Engineer: The target is a BolA family transcriptional regulator from Pseudomonadota: MTTGITAEALRARLAELLAPSQLEVIDESAAHAGHAGAAPGGGTHFRVRIASPRFAGLSPVARHRLVYDSLRDFLERGLHALAIETL

The starting design is a 93-residue minibinder: SDYGEVNMYYDEDGNLVVVEVLVFKPDGNMPVLKVRADEDLDYDEMLEKIAEDIVEDMDWMGVEFDLLLKVIESSEGASEELVEAVREAIKRR

Predicted complex (target, then binder):
Amino acid sequence: MTTGITAEALRARLAELLAPSQLEVIDESAAHAGHAGAAPGGGTHFRVRIASPRFAGLSPVARHRLVYDSLRDFLERGLHALAIETL
Amino acid sequence: SDYGEVNMYYDEDGNLVVVEVLVFKPDGNMPVLKVRADEDLDYDEMLEKIAEDIVEDMDWMGVEFDLLLKVIESSEGASEELVEAVREAIKRR
């Protein structure tokens, strides 16, 4: 099943919730076409690079969990693989 | 655990539906993977397919196999069957 999830949707969500000072969302789904977890229409594999003032005072793990929690509903809707890089 | 997290989600009949793996890499990156169980496979085949997905996608996200094993083996959320399936998938590489 296609997920319908796009980099633009992820970017908009993160911009709204985390007010990032740096944000890059990369759809890497095409690099994984044909292997387990890939969907024909894409929207399954994403990389997020993000810096946010909301990270102040948080441990590295807590920063990642904040990003993860901001995207939880996408993961429930079929986002398969998410590589989070906090800057 | 300090290395990551495994969550296994079941439906009301006790059938595995989703396996979620979070890895806390030393470089500060956190790969997240959510694998849906193939309900058309028998349990052993289903677990084997999930484990292969985990190994392939975690490798893509830069997770070394020994770190992946630490996460899987140390996570209370991972069943012994899943742990064994991941070990076997790594050996087949």
């Amino acid at each position: 099943m296609t997920t319908g999830i796009t980099a633009e949707a992820l970017r908009a969500r993160l911009a709204e919730l985390l007010a990032p000072s740096q944000l890059e969302v990369i759809d890497e789904s095409a690099a994984h076409a044909g292997h387990a977890g890939a969907a024909p229409g894409g929207g399954t594999h994403f990389r997020v690079r993000i810096a946010s003032p909301r990270f102040a005072g948080l441990s590295p793990v807590a920063r990642h969990r904040l990003v993860y929690d901001s995207l939880r509903d996408f993961l429930e809707r079929g986002l398969h693989a998410l590589a989070i890089e906090t800057l | 655990s300090d290395y990551g997290e495994v969550n296994m989600y079941y439906d009301e009949d006790g059938n595995l539906v989703v396996v979620e793996v979070l890895v806390f890499k030393p470089d500060g990156n956190m790969p997240v993977l959510k694998v849906r169980a193939d309900e058309d496979l028998d349990y052993d085949e289903m677990l084997e397919k999930i484990a292969e997905d985990i190994v392939e996608d975690m490798d893509w996200m830069g997770v070394e196999f020994d770190l992946l094993l630490k996460v899987i083996e140390s996570s209370e959320g991972a069943s012994e069957e899943l742990v064994e399936a991941v070990r076997e998938a790594i050996k087949r590489r």

How does it sit on the target?

Analyst: None of these binders has been made or assayed, so all structures and binding effects are predictions. The binder's third strand pairs with a target strand and its adjoining loop: Met30, Val32 and Lys34 form backbone hydrogen bonds with target Ile84, Leu82 and His80. On one side, the binder's second strand meets the target helix bearing Val61, Arg65 and Tyr68. On the other, its first helix faces target His32, His35, His45 and His80.

Engineer: What does Glu5→Asp do in the binder's first strand?

Analyst: It is predicted to be neutral. The shorter aspartate keeps the negative charge and still forms the salt bridge with target Arg65. The starting sequence remains the working design.

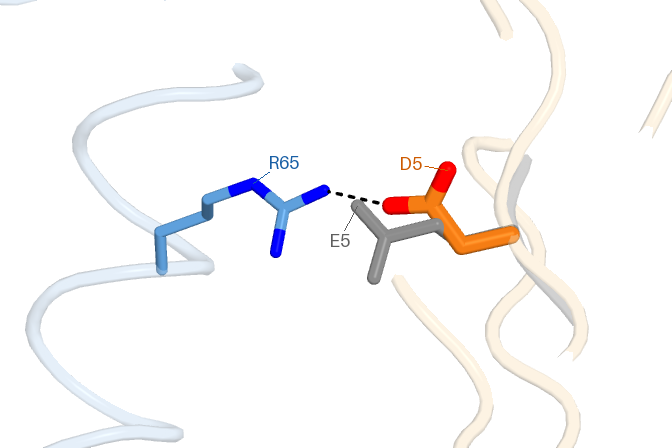
Binder Glu5→Asp beside target Arg65, with the old side chain gray, the new one orange and the target blue. Throughout, dashed lines are the polar contacts of just the one model drawn; the text counts only contacts that most of the models share.

Engineer: And Glu5→Tyr, with Asp57→Gln in the first helix?

Analyst: That variant is predicted to bind worse. Glu5 pairs with target Arg65, and Asp57 hydrogen-bonds to target His45 and His80. Removing both charges may weaken these links, but the variant cannot be placed reliably, and neither swap can be blamed alone.

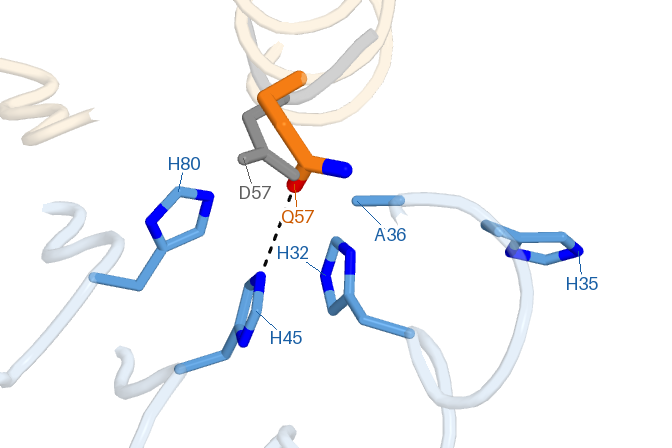
Binder Asp57→Gln with target His32, His35, His45 and His80.

Engineer: How about Val32→Lys with Trp60→His?

Analyst: The pair comes out behind in the prediction. Val32 nestles against target Tyr68 and Leu75, while Trp60, in the first helix, covers target Glu28, His32, His45 and Ala81. The new contacts are uncertain, but a charge in a hydrophobic patch and a smaller ring could each be costly.

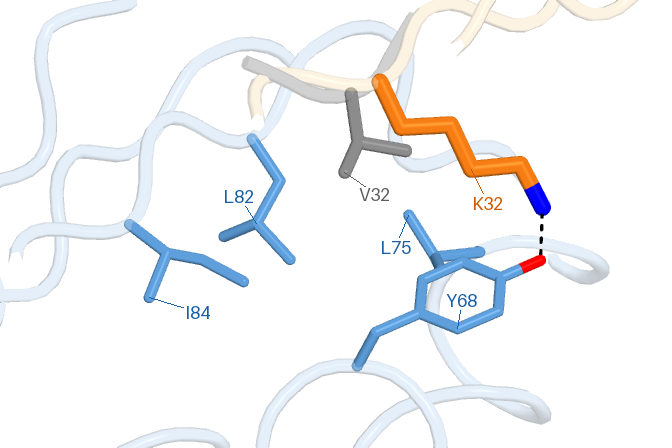
Binder Val32→Lys with target Tyr68, Leu75, Leu82 and Ile84.

Engineer: What about Phe24→Met and Arg36→Tyr, in the second and third strands?

Analyst: Together they are predicted to be deleterious. Phe24 rests on target Val61, and Arg36 hydrogen-bonds to the backbone of target Glu76. Losing either the flat ring or the long hydrogen-bond donor might matter, though there is no dependable arrangement to show which.

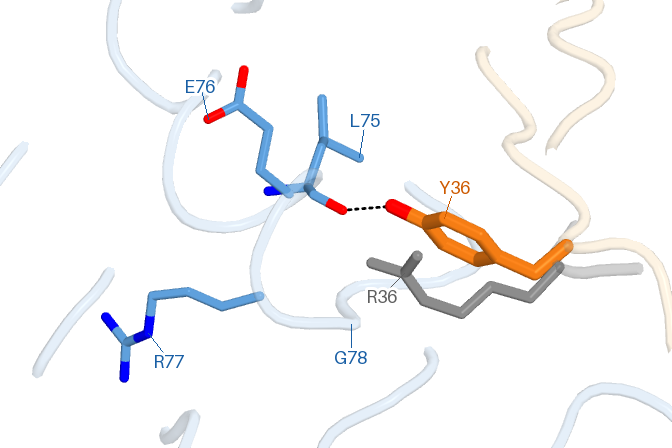
Binder Arg36→Tyr with target Leu75, Glu76, Arg77 and Gly78.

Engineer: How does Glu20→Pro fare in the second strand?

Analyst: It is predicted to bind worse. Glu20 lies against target Tyr68 and hydrogen-bonds to it. Proline cannot supply that bond and lacks the backbone NH used in sheet pairing, so it may also disturb the fold. That is an inference, since the variant's placement is unresolved.

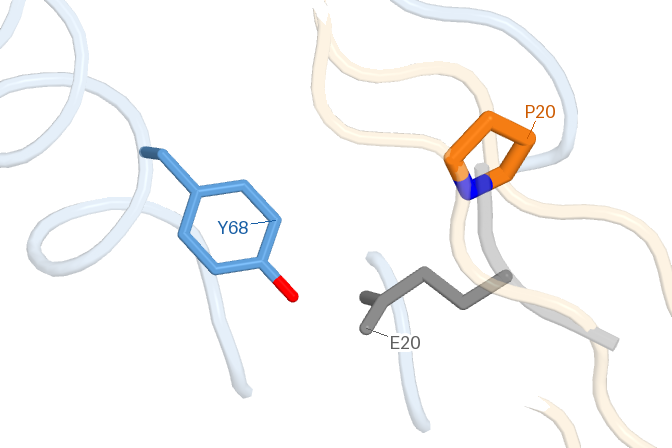
Binder Glu20→Pro, laid onto the earlier design's pose, beside target Tyr68.

Engineer: And Trp60→Ser with Met61→Ser in the first helix?

Analyst: This variant comes out behind in the prediction. Trp60 spans the target surface around His32, and Met61 covers target Ala81 and Ala83. Small polar serines probably leave these surfaces bare, although the new geometry is uncertain and their separate effects are unknown.

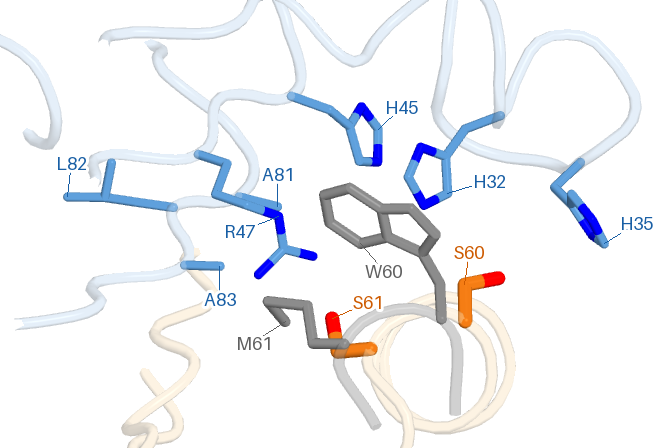
Binder Trp60→Ser and Met61→Ser with target His32, His45, Ala81 and Ala83.

Engineer: What happens with Lys34→Arg and, in the first helix, Asp53→Glu?

Analyst: Predicted binding is about the same. Arg34 retains lysine's contacts with target Leu75 and His80 and reaches Glu76. Glu53 keeps target Ala36 and His80 and adds a hydrogen bond to the Gly37 backbone. Meanwhile, binder Asp57 loses its bond to target His45 and binder Trp60 leaves target Ala81, perhaps offsetting the gains. Neither swap is kept here.

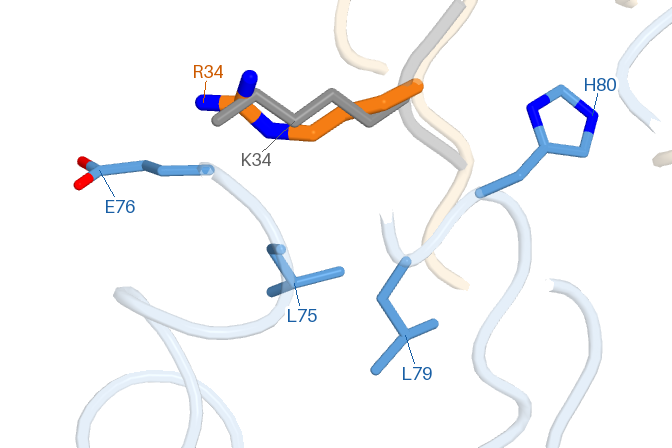
Binder Lys34→Arg with target Leu75, Glu76, Leu79 and His80.

Engineer: And Lys34→Val alone?

Analyst: It comes out level in the prediction. Valine still meets target Leu75, and the bonds to target His80 use the binder's backbone, which may explain why length and charge are dispensable. Binder Trp60 again loses target Ala81.

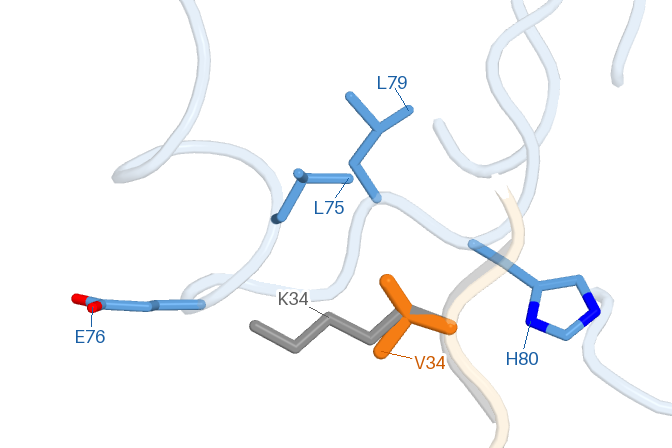
Binder Lys34→Val with target Leu75, Glu76, Leu79 and His80.

Engineer: What about Lys34→Arg with Asp59→Ser in the first helix?

Analyst: This pair is predicted to bind better, and both swaps enter the working design. Arg34 keeps the old contacts and adds a hydrogen bond to the backbone of target Leu75, while binder Trp60 loses target Ala81. Neither residue at position 59 makes a lasting target contact. The new bond may help, but arginine also appears in a neutral pair, so the credit cannot be assigned.

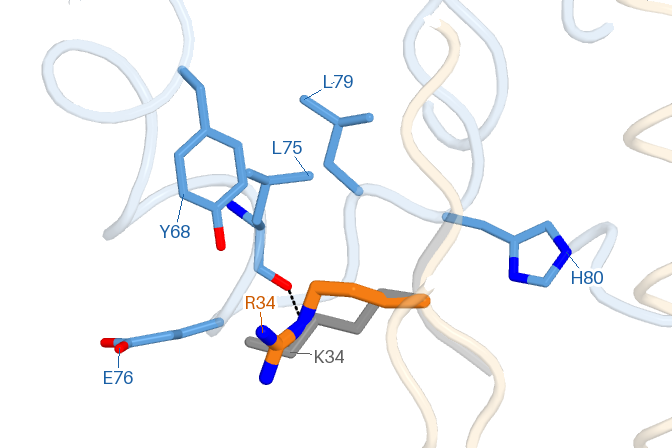
Binder Lys34→Arg with target Tyr68, Leu75, Glu76 and His80.

Engineer: On that background, what does Asp53→Ser do?

Analyst: It is predicted to be neutral, and Asp53 stays. Serine gives up contact with target Ala36 but still hydrogen-bonds to target His80, suggesting that the charge is unnecessary.

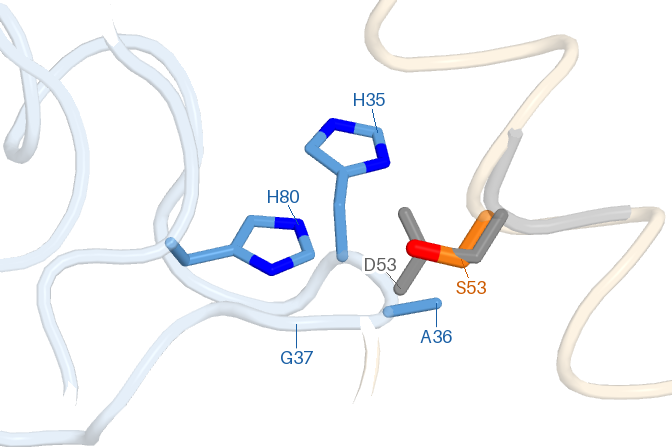
Binder Asp53→Ser with target His35, Ala36, Gly37 and His80.

Engineer: And Pro31→Ala in the third strand?

Analyst: It comes out far ahead in the prediction and joins the working design. Proline only grazes target Leu82 and Ala83, and alanine just brushes Leu82. Elsewhere, binder Phe24 gains contact with target Arg65. These contacts hardly explain so large a gain. Plausibly, restoring a backbone NH and removing proline's constraint makes the pairing strand more regular.

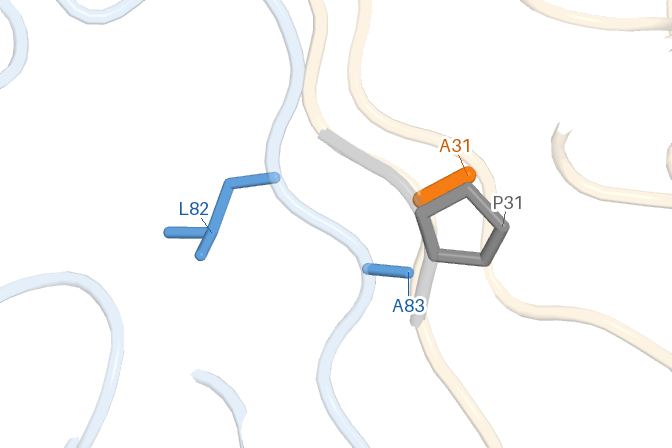
Binder Pro31→Ala with target Leu82 and Ala83.

Engineer: How do Glu56→Asp and Trp60→Phe fare in the first helix?

Analyst: They leave predicted binding about unchanged. The shorter Asp56 loses glutamate's hydrogen bond to target His35. In the working design, Trp60 now lies against target Ala31 and His32 and hydrogen-bonds to the latter. Phenylalanine keeps only the packing with His32, so both bonds seem expendable.

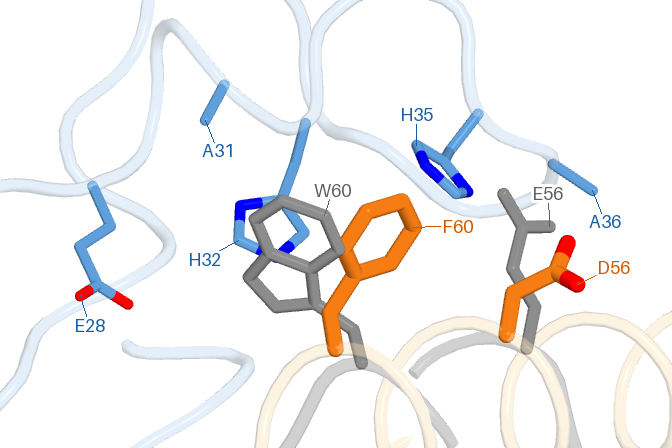
Binder Trp60→Phe and Glu56→Asp with target Ala31, His32 and His35.

Engineer: What about Trp60→Phe by itself?

Analyst: That is also predicted to be neutral. Phenylalanine covers target Ala31 and His32 without tryptophan's hydrogen bond, suggesting that a hydrophobic ring is enough. Trp60 stays.

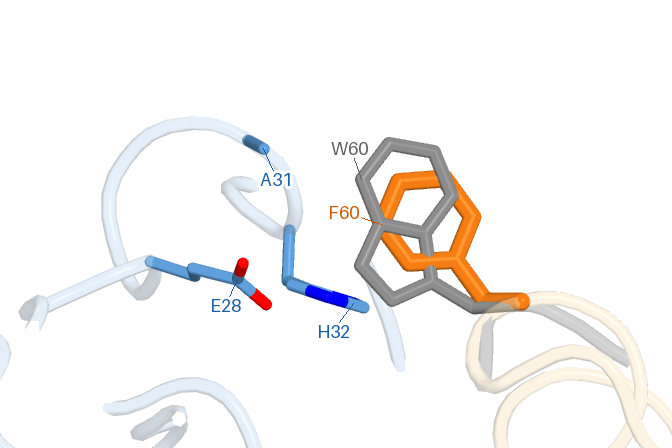
Binder Trp60→Phe with target Glu28, Ala31 and His32.

Engineer: And Asp53→Ser in the current working design?

Analyst: It again comes out level in the prediction. This time the hydrogen bond to target His80 dwindles to a faint contact, so even that bond appears to contribute little.

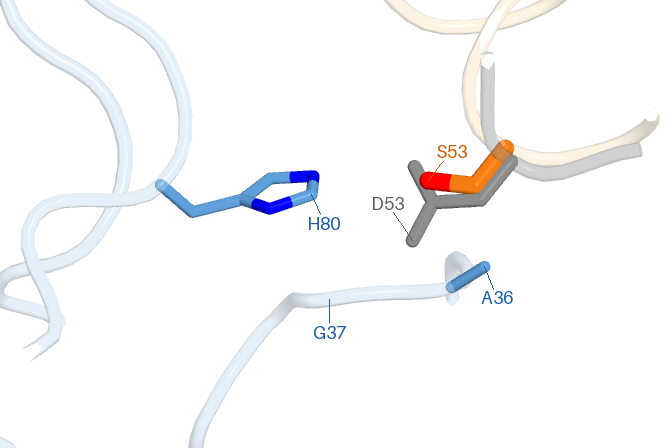
Binder Asp53→Ser with target Ala36, Gly37 and His80.

Engineer: What happens with Phe24→Trp and Met61→Tyr?

Analyst: The combination is predicted to be deleterious. Trp24 keeps target Val61 and Arg65 and adds His64, while Tyr61 still covers target Ala81 and Ala83. Binder Trp60 loses its bond to target His32, but Trp60→Phe tolerates that loss, so the contacts offer no clear explanation. Either bulkier ring may fit less comfortably.

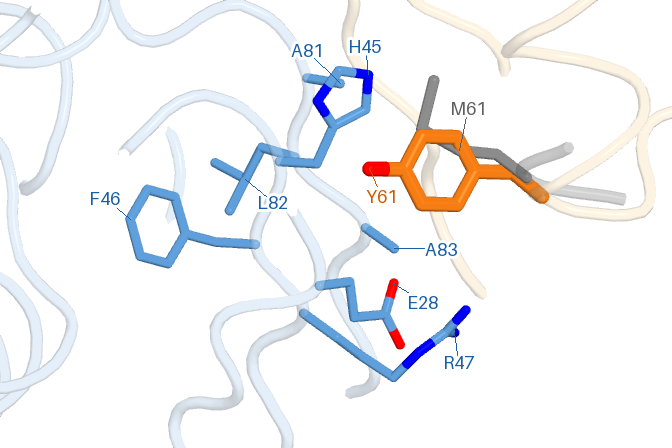
Binder Met61→Tyr with target His45, Arg47, Ala81 and Ala83.

Engineer: And Arg34→Tyr with Glu56→Asp?

Analyst: Predicted binding holds steady, and neither swap is kept. Tyr34 loses the bond to target Leu75's backbone but lies against Leu75 and Glu76, preserving the backbone bonds to target His80. Asp56 loses target His35. Hydrogen bonds gained from binder Tyr9 to target Arg72, and from binder Arg36 to target Glu76's backbone, may compensate.

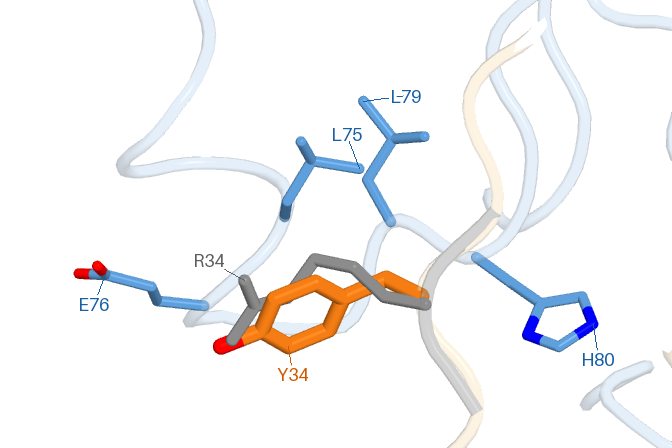
Binder Arg34→Tyr with target Leu75, Glu76, Leu79 and His80.

Engineer: Which design is best overall?

Analyst: The one carrying Pro31→Ala, Lys34→Arg and Asp59→Ser: SDYGEVNMYYDEDGNLVVVEVLVFKPDGNMAVLRVRADEDLDYDEMLEKIAEDIVEDMSWMGVEFDLLLKVIESSEGASEELVEAVREAIKRR

It is predicted to bind far better than the start, with moderate confidence in the modelled interface.

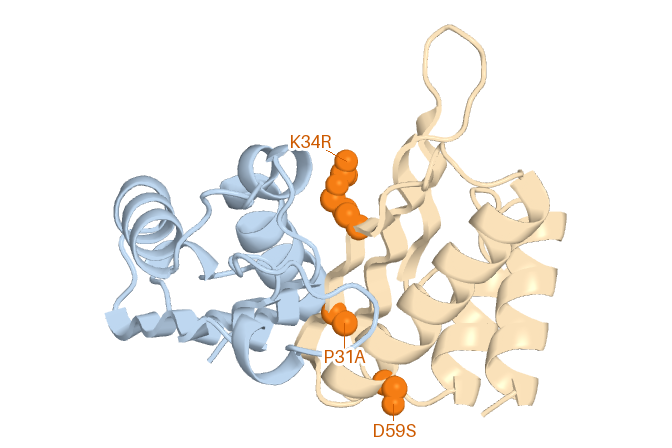
The final complex, with the target pale blue, the binder pale orange and the changed side chains as orange spheres.

Engineer: What does this target want from a binder?

Analyst: The predictions favor a strand whose backbone pairs with target His80, Leu82 and Ile84, with alanine rather than proline at binder position 31. Hydrophobic binder Met30 and Val32 cover the patch around target Tyr68, where binder Glu20 is preferred to proline. On the flanks, they favor binder Phe24 against target Val61 and Arg65, tryptophan or phenylalanine at 60 against target His32, and Met61 over target Ala81 and Ala83. Acids at binder positions 5 and 57 seem worth keeping for target Arg65 and His80, whereas binder positions 34, 53 and 56 tolerate some change.

With the caution that these swaps come in pairs, the predictions discourage lysine at binder position 32, histidine or serine at 60, serine or tyrosine at 61, methionine or tryptophan at 24, and tyrosine at 36.